# A nanobody against a MerR-type helix-turn-helix protein

The target was an Enterococcus protein containing a MerR-type helix-turn-helix domain, a fold known for binding DNA.

Target sequence: MNISQVAENFDLTPATLRYYEKIGLIPDIQRKNGVRNYNAQDLDWIEFIKCMRSAGLSIESLIDYTRLYHEGPQTADERMKILIKERELLFERYQELKDTLERLDEKIDKYRRGEFSK

The binder was a nanobody of 123 residues, numbered sequentially along its chain and not by an antibody scheme.

Starting design: QVQLVESGGGLVQAGGSLRLSCAASGRIFRIDDMAWFRQAPGKEREFVAAVFRSGRTLYADSVKGRFTISRDNAKNTVFLQMNSLKPEDTAVYYCAALGEDEGRPGGSLHLYWGQGTQVTVSS

The site on the target spanned helices and loops from Phe10 to Leu25 and from Lys50 to Asp64. It mixed aromatic and aliphatic side chains, such as Tyr19, Tyr20, Ile23 and Ile59, with charged ones, such as Asp11, Arg53 and Glu60. All structures and outcomes here came from computation, not from experiment.

## CDR3 and CDR2 against the helices

The L98Y mutant was predicted to bind less well than the starting design. In CDR3, Leu98 had rested against the target's Tyr19, Tyr20 and Ile59. With tyrosine, no reliable binding arrangement emerged, perhaps because a large, polar-tipped ring did not fit among those residues.

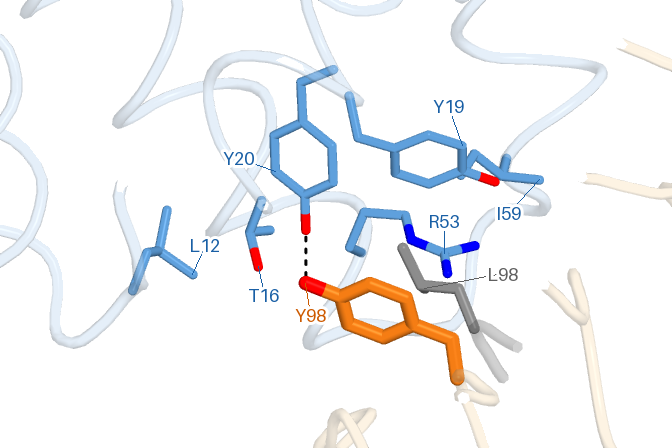
L98Y near the target's Tyr19, Tyr20 and Ile59, with the old side chain gray, the new one orange and target residues blue. These views use one predicted model apiece and draw its polar contacts as dashes; the discussion ignores those that don't recur across predictions.

The R56G edit reduced predicted affinity. Arg56, in CDR2, had lain against the target's Glu60 and formed salt bridges with both Glu60 and Asp64. Glycine offered this acidic patch no side chain, a likely reason why the mutant could not be placed with confidence.

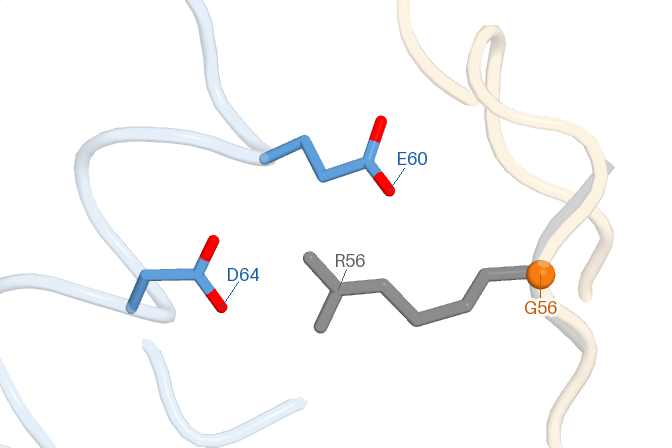
R56G laid onto the earlier design's pose, beside the target's Glu60 and Asp64.

For G106A, binding was expected to be stronger, making this the best design so far. Gly106, in CDR3, had only brushed the target, whereas alanine settled against the target's Ser54. Elsewhere, the binder's Glu100 and Arg104 gained salt bridges to the target's Arg53 and Asp11, respectively. The binder's Leu111 added a backbone hydrogen bond to the target's Thr16, while its Leu109 lost contact with the target's Lys50. The methyl group may have steadied the whole loop.

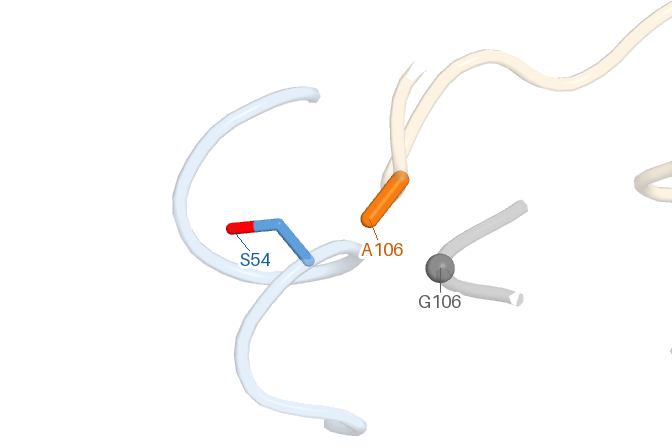
G106A beside the target's Ser54, with the old binder laid onto the new pose.

The verdict on F52Y was poorer predicted binding. Phe52, in CDR2, had touched the target's Ile23, Ile59, Glu60 and Ile63, but tyrosine kept only the last two. Its hydroxyl probably suited this largely hydrophobic surface poorly.

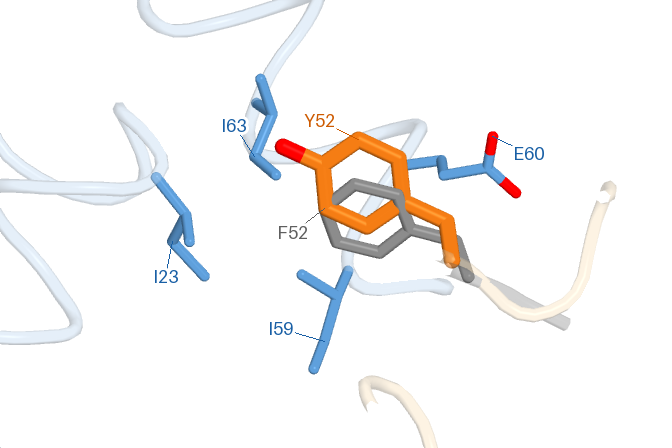
F52Y among the target's Ile23, Ile59, Glu60 and Ile63.

## CDR3 between Asp11 and Arg53

Set against the best design so far, the H110Y mutant came out ahead in predicted binding and was carried forward with Ala106. His110 had hydrogen-bonded to the backbone of the target's Asp11 and touched its Leu12. Tyrosine gave up that bond but covered both Leu12 and Thr13, while the binder's Arg104 gained a bond to the Asp11 backbone. The larger ring apparently added surface without leaving that backbone unpartnered.

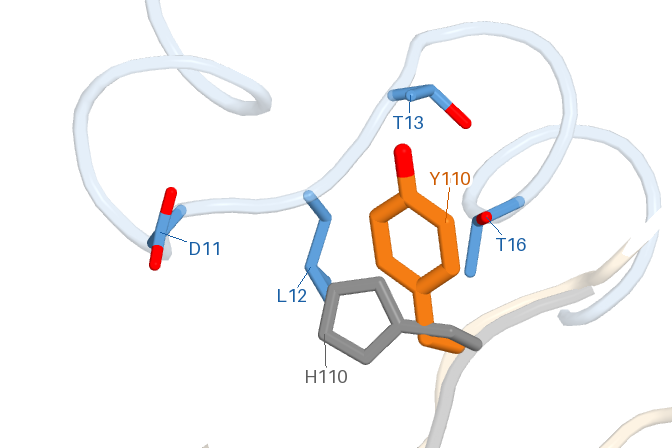
H110Y alongside the target's Asp11, Leu12 and Thr13.

The S108P edit lowered predicted affinity. The binder's Ser108 had grazed the target's Leu12 and Lys50, and proline pressed more fully against both. Those contacts did not explain the decline, though proline's restricted backbone may have strained the loop.

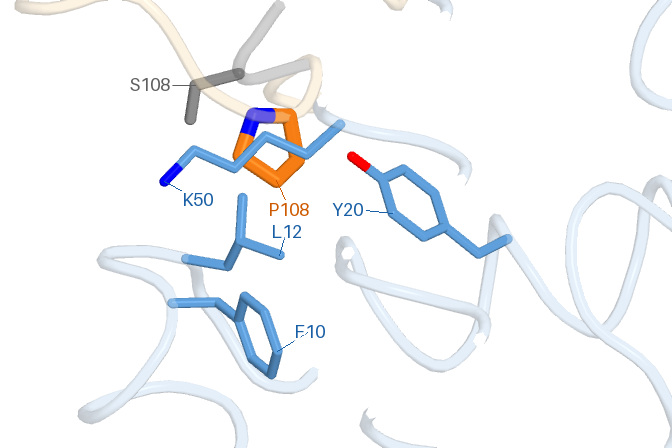
S108P near the target's Leu12 and Lys50.

For L109F, binding was expected to be weaker. The binder's Leu109 had nestled against the target's Tyr20, Arg53 and Ile59. Phenylalanine kept the backbone hydrogen bond to Tyr20, but its side chain lay only against Arg53. The binder's Leu98 picked up the target's Tyr20, and its Tyr110 bonded to the target's Asp11, but its Glu100 and Arg104 lost their salt bridges, and Arg104 its hydrogen bond too. The rigid ring seemed to displace the loop.

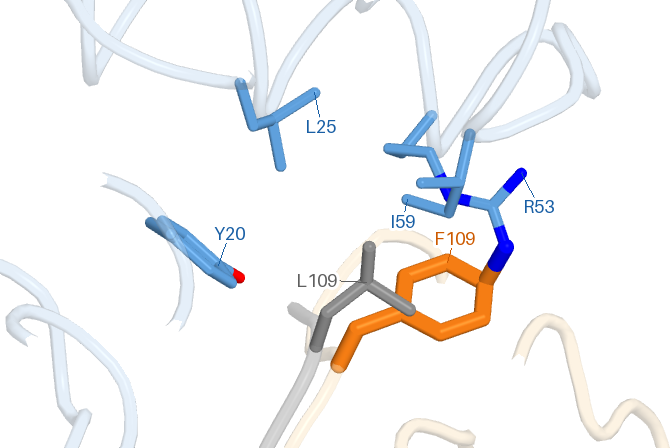
L109F near the target's Tyr20, Arg53 and Ile59.

Y110P came down to poorer computed binding. The binder's Tyr110 had covered the target's Leu12 and Thr13, whereas proline made no lasting contact. The binder's Arg104 also lost both its links to the target's Asp11, suggesting that a ring reaching out from position 110 helped support its neighbors.

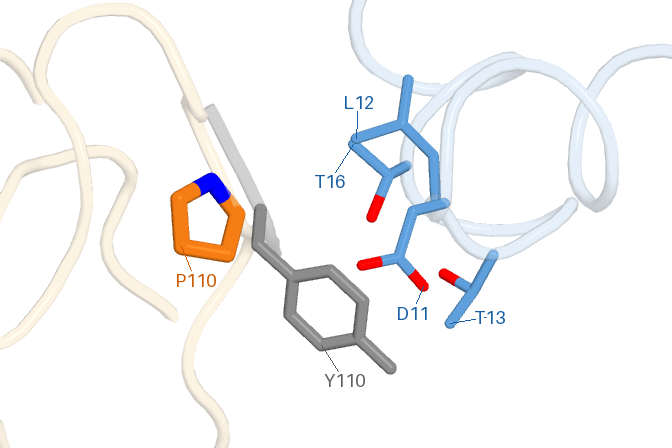
Y110P beside the target's Asp11, Leu12 and Thr13.

## The Tyr19 face and the edge of CDR3

Compared with the best design so far, the L98V mutant was predicted to bind less well. The binder's Leu98 had been leaning on the target's Tyr19, but the shorter valine only skimmed the target's Tyr20, Arg53 and Ile59. The binder's Asp33 shifted its packing from Tyr19 to Ile59, and its Glu100 salt bridge and Arg104 hydrogen bond disappeared. The binder's Glu44 gained a salt bridge to the target's Arg18, but its Arg30 approached the target's like-charged Arg93. Hydrophobicity without leucine's reach was apparently insufficient.

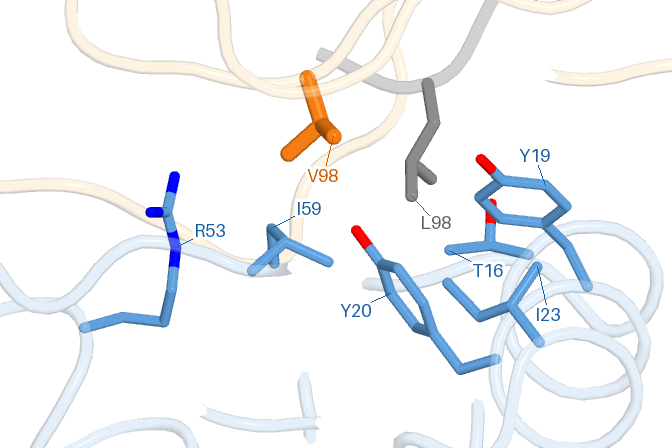
L98V near the target's Tyr19, Tyr20, Arg53 and Ile59.

The S108A edit left predicted affinity about the same and was not kept. The binder's Ser108 had lightly touched the target's Leu12 and Lys50, and alanine lightly touched Lys50 alone. The hydroxyl thus seemed dispensable, so its loss was unlikely to explain proline's earlier result.

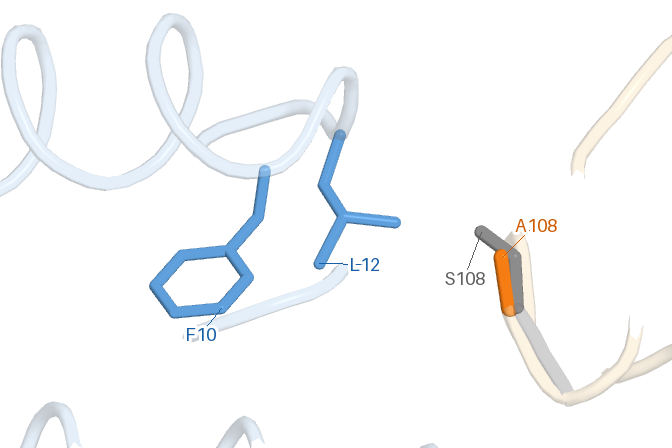
S108A near the target's Phe10 and Leu12.

For G107D, binding was expected to be far weaker. The binder's Gly107 had made glancing contact with the target's Lys50, Arg53 and Ser54. Aspartate merely grazed Lys50 and formed no salt bridge, while the binder's Arg104 lost its hydrogen bond to the target's Asp11. These changes hardly explained so large a drop, but the loop may have needed glycine's small size or flexibility.

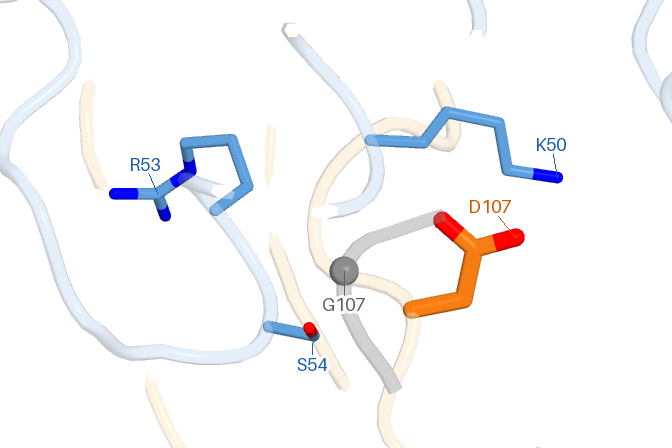
G107D beside the target's Lys50, Arg53 and Ser54.

## CDR1 and CDR3 around Tyr19

The outcome for D33K was much poorer predicted binding. Asp33, in CDR1, had both hydrogen-bonded to the target's Tyr19 and rested against it. With lysine, the complex had no dependable arrangement. A long, positively charged side chain probably could not be accommodated where a short one had met the tyrosine.

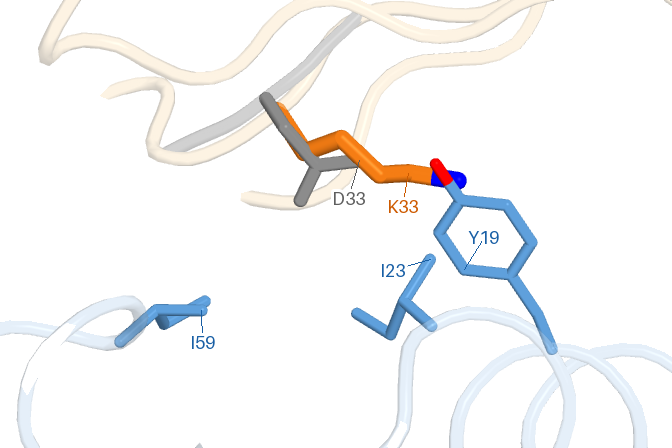
D33K laid onto the earlier design's pose, near the target's Tyr19, Ile23 and Ile59.

Next to the best design so far, the L111E mutant fell far behind in predicted binding. The binder's Leu111 had lain against the target's Thr16 and Tyr19, with a backbone hydrogen bond to Thr16. The mutant's position on the target was uncertain, plausibly because burying glutamate's charge there was costly.

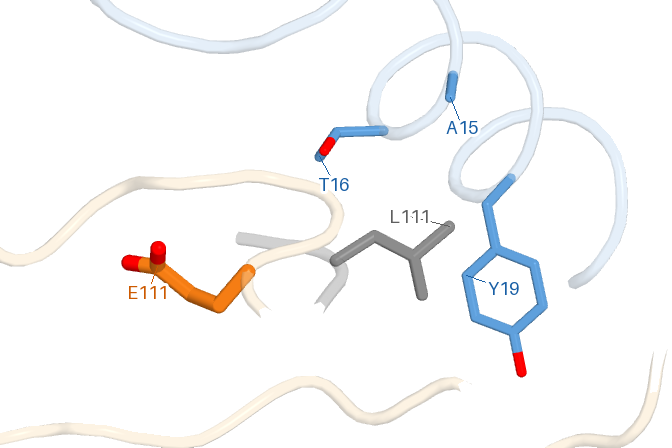
L111E laid onto the earlier design's pose, beside the target's Ala15, Thr16 and Tyr19.

The L98K edit sharply reduced predicted affinity. It put a charge where the binder's Leu98 had met the target's Tyr19, and no trustworthy complex resulted. Together with tyrosine and valine, lysine suggested that this position needed both leucine's shape and its nonpolar character.

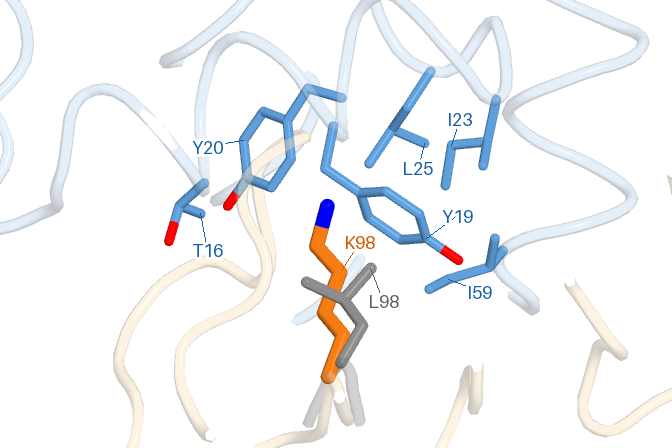
L98K laid onto the earlier design's pose, among the target's Tyr19, Tyr20, Ile23 and Ile59.

For D33S, binding was expected to be stronger, and the edit was kept. Serine preserved the hydrogen bond from binder position 33 to the target's Tyr19, though it lost aspartate's packing there. No new contact accounted for the gain. A small, neutral group may have made the bond without the cost of burying a charge, which would also fit the lysine result.

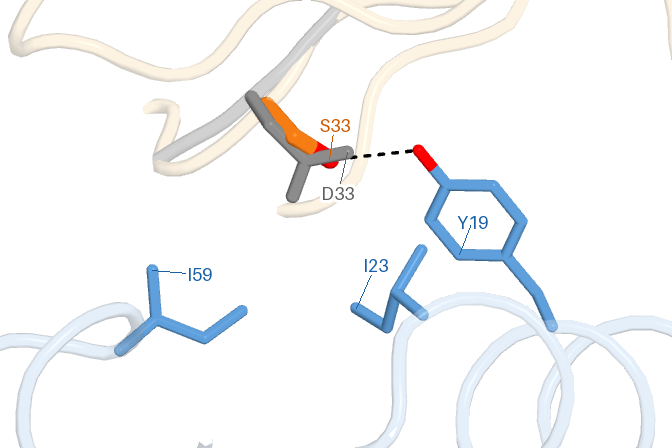
D33S near the target's Tyr19, Ile23 and Ile59.

## What the target wanted from a binder

The best design overall carried G106A, H110Y and D33S. It was predicted to bind far better than the starting design, with a confidently modelled interface.

Final design: QVQLVESGGGLVQAGGSLRLSCAASGRIFRIDSMAWFRQAPGKEREFVAAVFRSGRTLYADSVKGRFTISRDNAKNTVFLQMNSLKPEDTAVYYCAALGEDEGRPAGSLYLYWGQGTQVTVSS

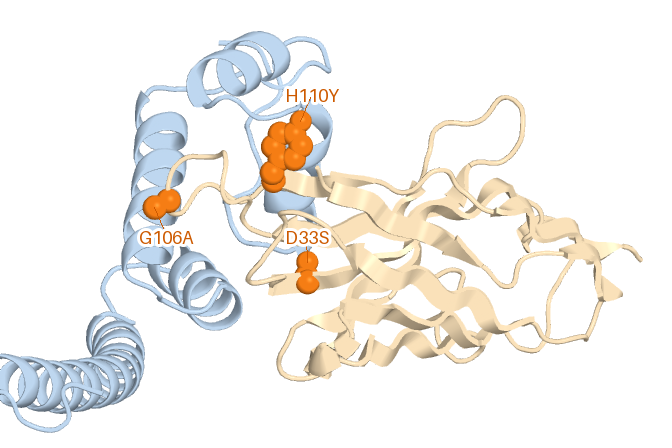
The whole final complex, with the target pale blue, the binder pale orange and the side chains that differ from the start as orange spheres.

The predictions favored a mostly nonpolar surround for the target's Tyr19, supplied by the binder's Leu98 and Leu111 along with Ala35, Phe37 and Phe47, and a small, neutral hydrogen-bonding residue at binder position 33. They also favored phenylalanine at binder position 52 against the target's isoleucines, leucine at 109 against its Tyr20, Arg53 and Ile59, and tyrosine at 110 over its Leu12 and Thr13.

Charges suited the design where they had partners: the binder's Arg56 faced the target's Glu60 and Asp64, its Arg104 met Asp11, and its Asp32 and Glu100 met Arg53. Of these, only Arg56 was tested directly. Within CDR3, the predictions favored small residues: alanine at 106, glycine at 107, and serine or alanine at 108.

They argued against lysine at binder positions 33 or 98, glutamate at 111, aspartate at 107 and proline at 108 or 110. They also discouraged removing the side chain at 56, shortening the leucine at 98, or enlarging the side chains at 52, 98 and 109.